Mutating a minibinder against a cyanobacterial RNA ligase family protein

The target was a 2'-5' RNA ligase family protein from Cyanobacteriota.

Target sequence: MRLLAAEDLHATVAFLGACGEARALAAWRALAEQRHPPIEATAAGWRAMGSPERPSAYALVPGMGRGTLERLIGRWREPALEAAGLPRDRRPPLAHITLTRPPRRRAAALKPAMDRWLRTAPVPDHPVRFEELALYTWAEERSRRLFRIVERRPFSAVGSA

Starting binder: MSEYELSEEREKEIREALKNSGKSAIVLRMDPEGQEFVQKLSEFFYEKVKKDIKDPEDLKALPEMFKSPGF

Predicted structure:
């Protein structure tokens, strides 16, 4: 059964919220001069996010490459938010790929089953390569895609920070 | 450098795409093989959790939370 489209899976650099088109474009433009090589990573672990008693999400966390991802997020998030006129995000960067979000009213009830799997499931140390920066927004018709790719920019093999 | 510069026409298209949208984010995208691998892990996770759920209301909620997690 297909649950999420493969292209909907992502690691967030800067969450903009429902900020409107001008602010989202400003955030995107703020990163126009940034260059980075593709990031070689592995998919290596599971993590419950948010409250321990009522997790807000369950995510895959990188193994190899996690430090590089988190440094990129830490360097690029604040300039993007600032350019958009949005509040600072002072939380430490945390590279992750959200897989699922339980409904708030069922999060506590679902937690035992979710945790059992998280504790017992192996995650193969499989390579994943982060190779593109993109601006995502909610898709208008979400039956097959949750997000629309508004703009994208490939990383460059010769780029450097 | 010019490959990353936005033309006036492209900026107008971006504004129209965002005008009635919900939430937005700047994200990193994986290579296609990585995307497919993570998608398969999500499906595997769903199927394993599904087998452990007995409550009919929790079981009913499960597909939607894996189809539409949001940002």
């Amino acid at each position: 059964m297909r649950l999420l489209a493969a292209e909907d899976l992502h690691a967030t650099v800067a969450f903009l919220g429902a900020c409107g088109e001008a602010r989202a474009l400003a955030a995107w433009r703020a990163l126009a001069e940034q260059r980075h090589p593709p990031i070689e990573a592995t998919a290596a672990g599971w993590r419950a996010m948010g409250s321990p008693e009522r997790p807000s999400a369950y995510a895959l966390v990188p193994g190899m490459g996690r430090g590089t991802l988190e440094r990129l997020i830490g360097r690029w998030r604040e300039p993007a938010l600032e350019a958009a006129g949005l509040p600072r995000d002072r939380r430490p960067p945390l590279a992750h790929i959200t897989l699922t979000r339980p409904p708030r009213r069922r999060a506590a009830a679902l937690k035992p089953a979710m945790d059992r799997w998280l504790r017992t499931a192996p995650v193969p140390d499989h390579p994943v390569r982060f190779e593109e920066l993109a601006l995502y927004t909610w898709a208008e018709e979400r039956s097959r895609r949750l997000f629309r790719i508004v703009e994208r920019r490939p990383f460059s093999a010769v780029g450097s920070a | 450098m010019s490959e990353y510069e936005l033309s006036e026409e492209r900026e107008k298209e971006i504004r129209e795409a965002l005008k009635n949208s919900g939430k937005s984010a700047i994200v990193l995208r994986m290579d296609p093989e990585g995307q497919e691998f993570v998608q398969k892990l999500s499906e595997f996770f769903y199927e394993k959790v599904k087998k452990d759920i007995k409550d009919p209301e929790d079981l009913k909620a499960l597909p939607e939370m894996f189809k539409s997690p949001g940002f």

All structures and outcomes here came from computer prediction, not from laboratory measurement.

The first candidate, L28→M with S42→W, was predicted to bind about as tightly as the starting design, which remained the parent. Methionine kept the binder strand's backbone hydrogen bond to target A11 while trading target L72 for L69 and I73. Tryptophan, in the binder's second helix, reached target L4 and L99, which serine had hardly approached, but the added contact brought no net benefit.

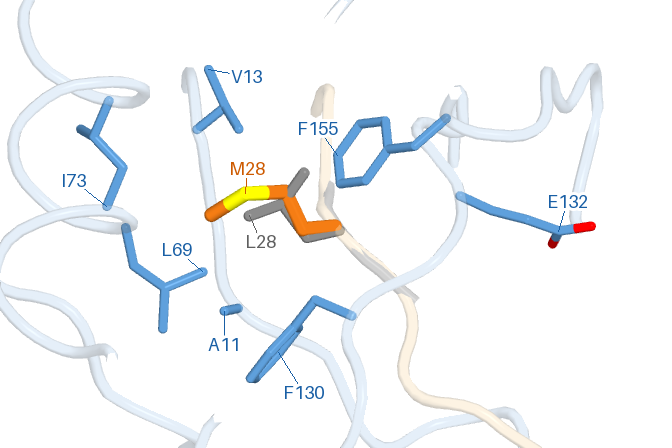
L28→M near target A11, V13, L69, I73 and F155, with the old side chain gray, the new one orange and target residues blue. Throughout, dashed lines are the polar contacts of just the one model drawn; the text follows the consensus of the predictions, so the two can differ.

E43→D with F45→M, both in the second helix, was predicted to bind more tightly and became the parent. E43 had only grazed the target, whereas the shorter aspartate hydrogen-bonded to the backbone of target L3. Methionine kept target W117 and exchanged W46 and M114 for L99 and T100. A flexible chain may fit this largely hydrophobic surface better than a rigid ring, although neither mutation was tried alone.

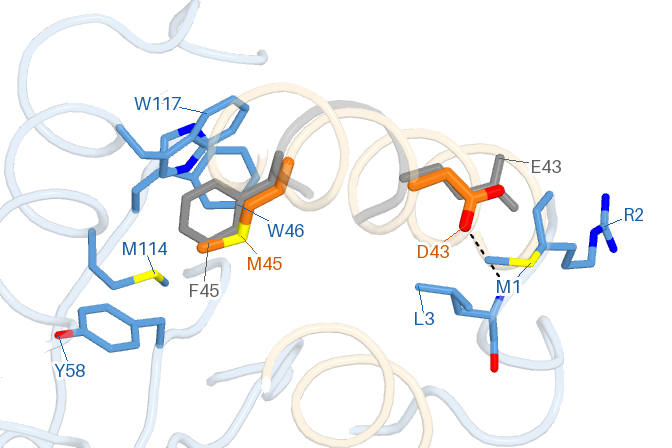
F45→M and E43→D with target R2, L3, W46, Y58, M114 and W117.

E11→W and Q39→L together were expected to reduce affinity and were dropped. In the first helix, tryptophan still touched target L25 but gave up the glutamate's salt bridge to target R29. Leucine retained the glutamine's neighbors but could not hydrogen-bond to the backbone of target L4. Either polar loss could have mattered.

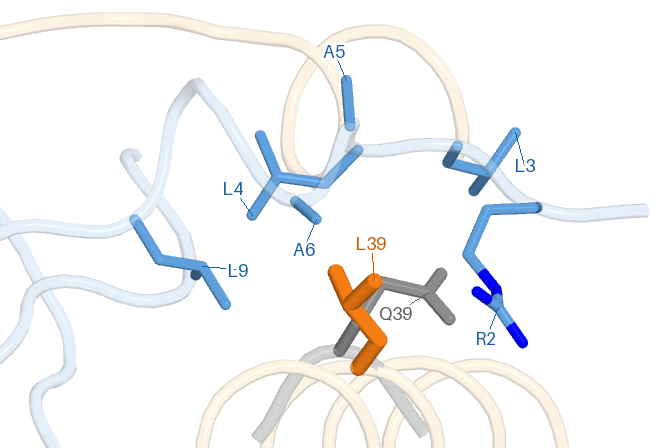
Q39→L beside target R2, L4, A6 and L9.

The candidate combining D43→Y and F66→L underperformed in silico, so the parent stayed. Tyrosine rested against target L3 without the aspartate's hydrogen bond. In the third helix, leucine touched target M1 in place of T100, and binder E36 lost its salt bridge to target R2. The fit around the target's N-terminus may have been disturbed.

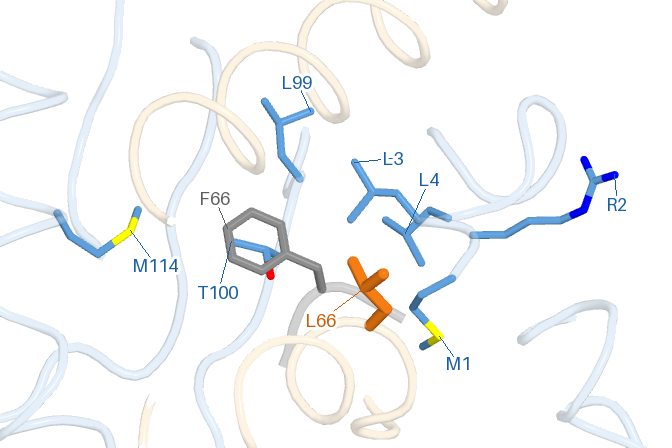
F66→L among target M1, L3, L99 and T100.

R15→L with D43→E left predicted affinity about unchanged and was not kept. Leucine, in the first helix, lay against target E21 and L25 and removed a positive charge near target R29. Restoring glutamate at 43 forfeited the hydrogen bond to target L3. Either these effects canceled, or that bond had contributed little to the earlier gain.

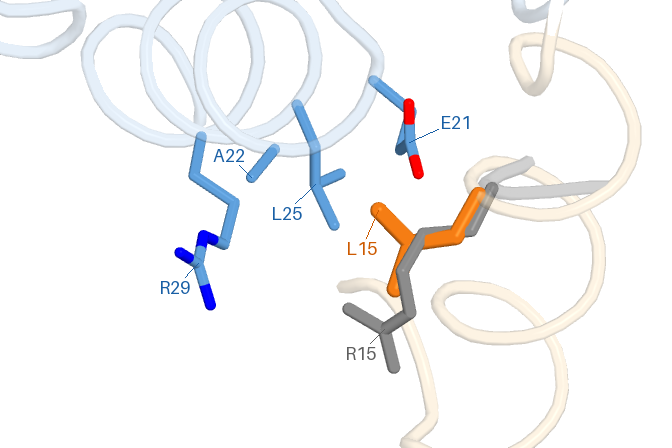
R15→L near target E21, L25 and R29.

With Y4→L and F37→Y, the candidate performed like the parent in silico and was set aside. Leucine gave the binder's N-terminal loop a contact with target E33, where tyrosine had made no consistent one. At 37, either ring sat against target P124 and H126, and the added hydroxyl found no hydrogen-bond partner on the target.

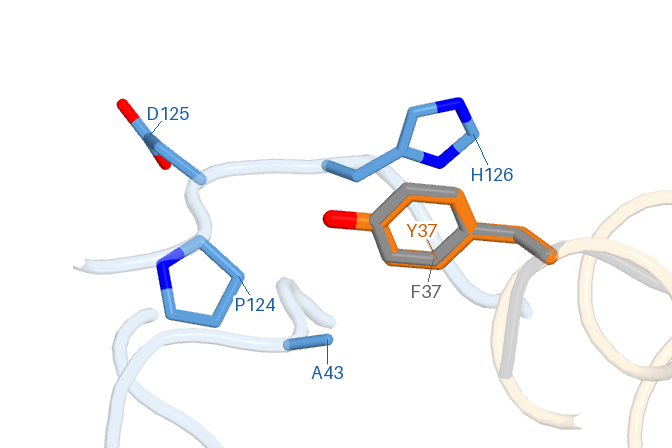
F37→Y beside target P124 and H126.

L18→V with S68→N was predicted to stabilize the complex, and this candidate became the parent. The smaller valine, in the first helix, kept target E21 and A24, gained G20 and let go of T137 and V150. In the C-terminal loop, asparagine hydrogen-bonded to target R142 and leaned on L146, both almost out of the serine's reach. Nearby, binder M65 gained a backbone hydrogen bond with target R101. Firmer anchoring of the tail is a plausible explanation, but valine may share the credit.

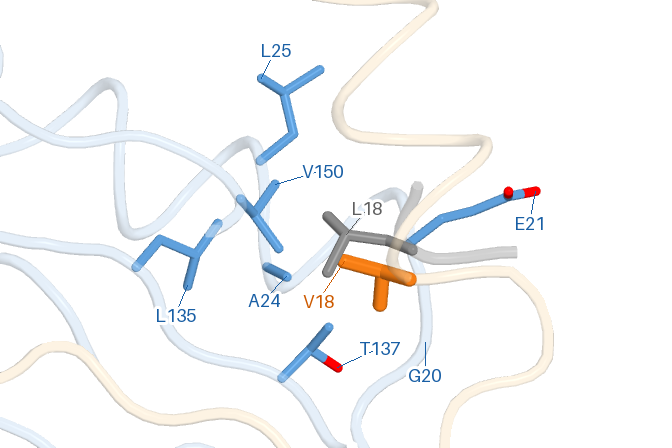
L18→V with target G20, E21, A24, T137 and V150.

K23→E and D31→T, at opposite ends of the binder's strand, yielded no clear change in predicted binding and were not retained. Glutamate lost target A18 but kept the backbone hydrogen bonds to T137 and W138. Threonine preserved the backbone pairing with target R129, though not the aspartate's additional bond. Main-chain pairing needs no particular charge, which may explain the tolerance.

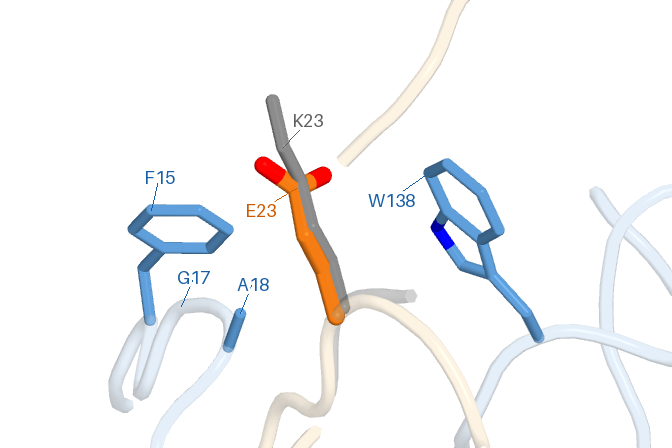
K23→E near target F15, G17, A18 and W138.

K23→R with P69→R was expected to be a weaker binder and was discarded. Arginine at 23 made the same contacts as glutamate had, so suspicion fell on the C-terminal loop. There, proline had nestled among target L4, T98, L99 and L146, with a backbone hydrogen bond to R101. Arginine lost T98, L99 and that bond, and its new links to target D8 and L3 apparently did not compensate.

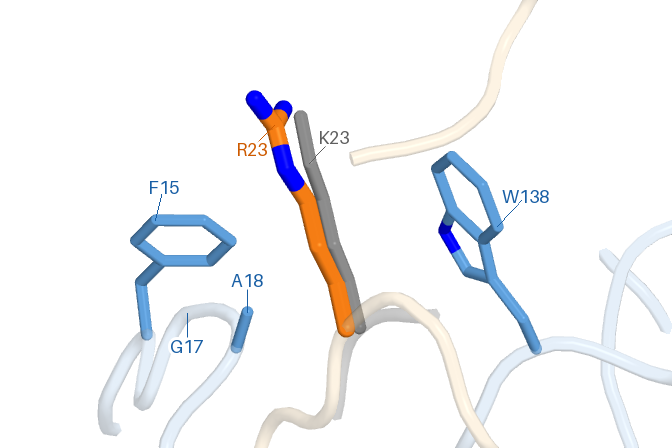
K23→R beside target F15, G17, A18 and W138.

For Q39→R with D58→N, predicted affinity held roughly steady, and so did the parent. Arginine lost the glutamine's hydrogen bonds to target R2 and L4. In the third helix, asparagine replaced a salt bridge to target R106 with a hydrogen bond. Neither original interaction seemed essential, which also weakened the case against Q39→L.

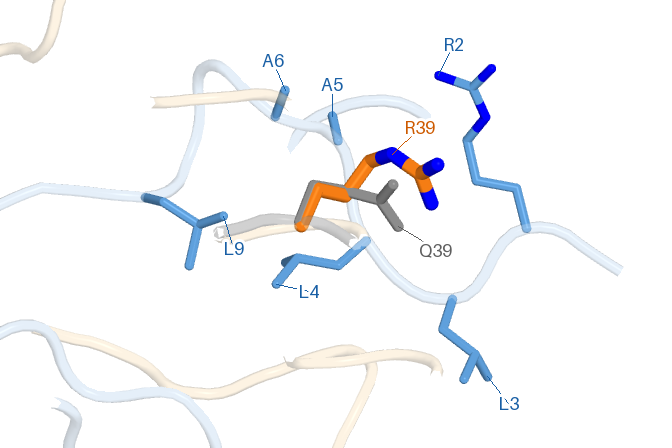
Q39→R with target R2, L4, A6 and L9.

R15→I plus K48→R was expected to bind about as well as the parent and was not adopted. Isoleucine made no lasting target contact, whereas R15 had touched E21 and L25. Arginine at 48, in the second helix, stayed against target W117 and added a hydrogen bond to T120. The gain and loss were perhaps small or offsetting.

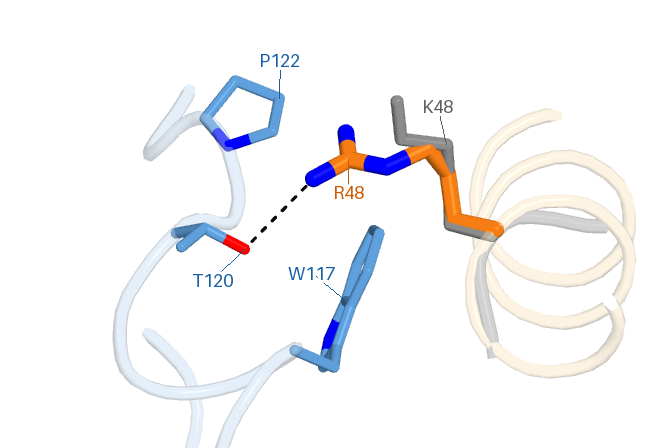
K48→R near target W117, T120 and P122.

A25→S with P69→E was predicted to destabilize the complex and was dropped. Serine maintained strand pairing with target Y136 but lost the alanine's contact with F15. Glutamate abandoned all the proline's partners and only brushed target R2. Both charges at 69 had now accompanied a decline, suggesting a preference for a compact, nonpolar ring, though serine may also have been costly.

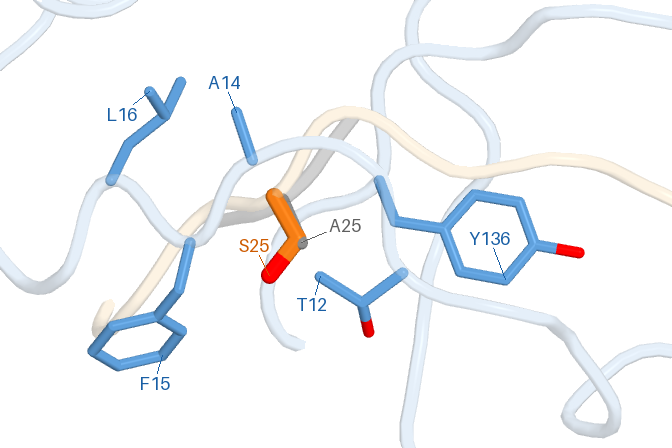
A25→S among target A14, F15, L16 and Y136.

D31→N paired with Q39→R neither outperformed nor underperformed in silico, leaving the parent in place. Asparagine reproduced the aspartate's hydrogen bonds to target R129 and also touched E131. Arginine again lost the glutamine's hydrogen bonds, this time placing its charge near target R2. The contacts did not reveal why this carried no evident cost.

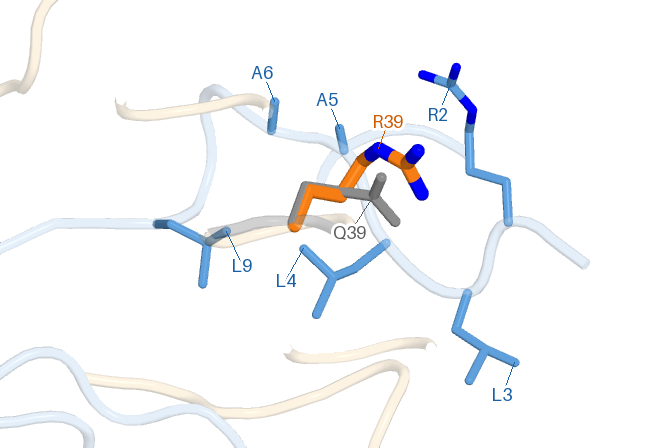
Q39→R near target R2, L4, A6 and L9.

The candidate carrying D31→Y and M65→Q was predicted to bind more weakly and was not carried forward. Tyrosine kept the backbone pairing with target R129 and spread onto P127, V128 and E131. Glutamine, in the third helix, hydrogen-bonded to the backbones of target L3, L99 and R101 but left the methionine's site against P102, P103 and L110. Losing that hydrophobic seat was the likelier cause, since polar groups pay to shed water, but the bulky tyrosine could not be excluded.

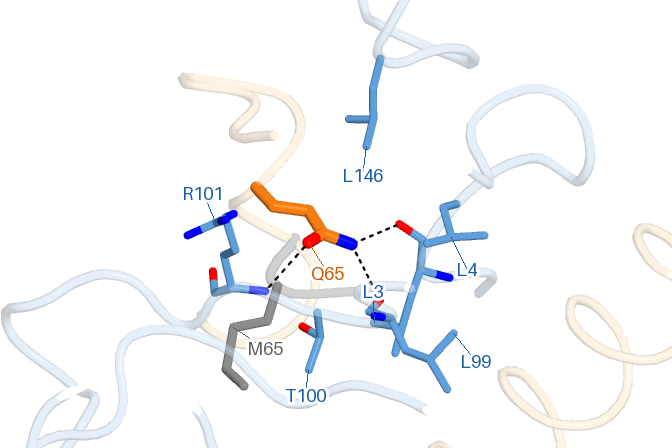
M65→Q with target L3, L99, T100, R101 and L146, the old binder superimposed on the new pose.

E36→D with D58→L made little difference to expected affinity, and the parent was retained. The shorter acid in the second helix still formed a salt bridge with target R2. Leucine gave up the bridge to target R106 and instead lay against R106, A109 and L110. As with asparagine earlier, position 58 appeared to manage without a charge.

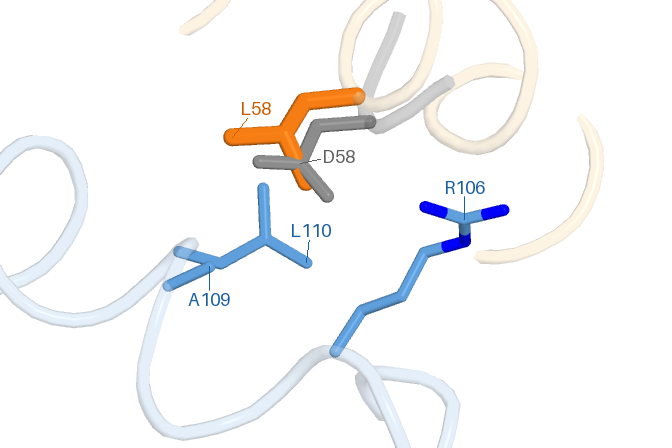
D58→L against target R106, A109 and L110.

V38→I with F66→V was expected to reduce affinity and was not kept. Although larger, isoleucine in the second helix lost target I97 while keeping L9 and L60. Valine at 66 touched target L3 instead of T100. Both smaller replacements for F66 had thus left T100 in candidates that fared worse, hinting that the ring mattered, though neither was tested alone.

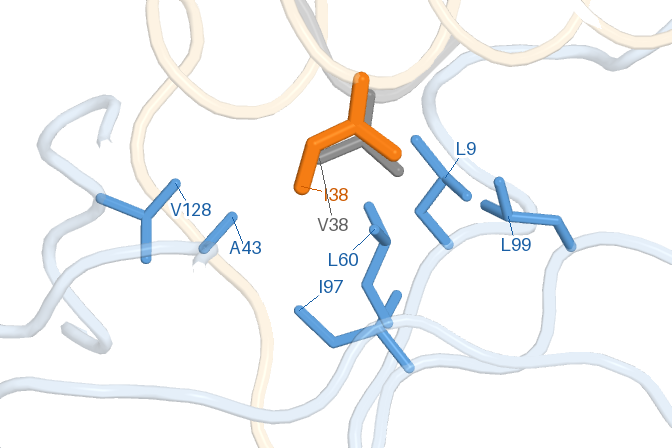
V38→I among target L9, L60, I97 and L99.

The best design overall carried L18→V, E43→D, F45→M and S68→N. It was predicted to bind more tightly than the starting design, with a confidently modelled interface.

Final binder: MSEYELSEEREKEIREAVKNSGKSAIVLRMDPEGQEFVQKLSDFMYEKVKKDIKDPEDLKALPEMFKNPGF

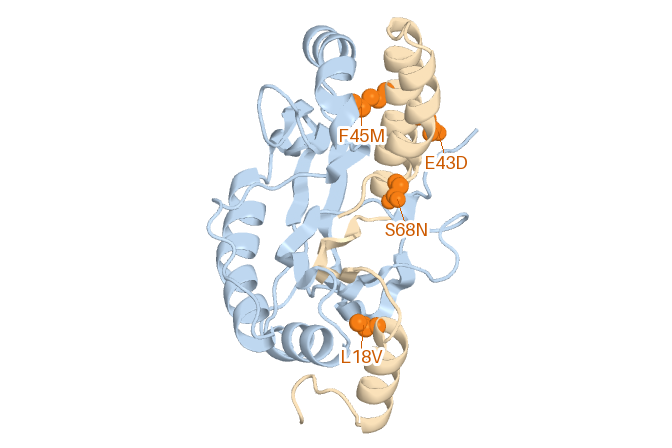
The whole final complex, with the target pale blue, the binder pale orange and side chains that differ from the start as orange spheres.

Taken together, the predictions favored a binder whose residues 23 to 31 paired through their backbone with target strands on both sides, around A11 to G17 and R129 to W138. Binder I26, V27, L28 and M30 supplied hydrophobic contacts, though only position 28 among them was varied. The second helix was best served by valine at 38 and methionine at 45, with aspartate at 43 a less certain preference. Toward the C-terminus, the favored set was nonpolar M65, aromatic F66, hydrogen-bonding N68 and compact P69, facing target T98 to P103, R142 and L146. In the first helix, the favored design had a small hydrophobic residue at 18 and an acid at 11 opposite target R29.

Binder positions 15, 23, 31, 39 and 58 each tolerated a change of charge. The predictions argued against charge at 69, a polar side chain at 65 and smaller aliphatic residues at 66, and more tentatively against serine at 25 or isoleucine at 38. Because mutations came in pairs, each of these preferences remained an inference.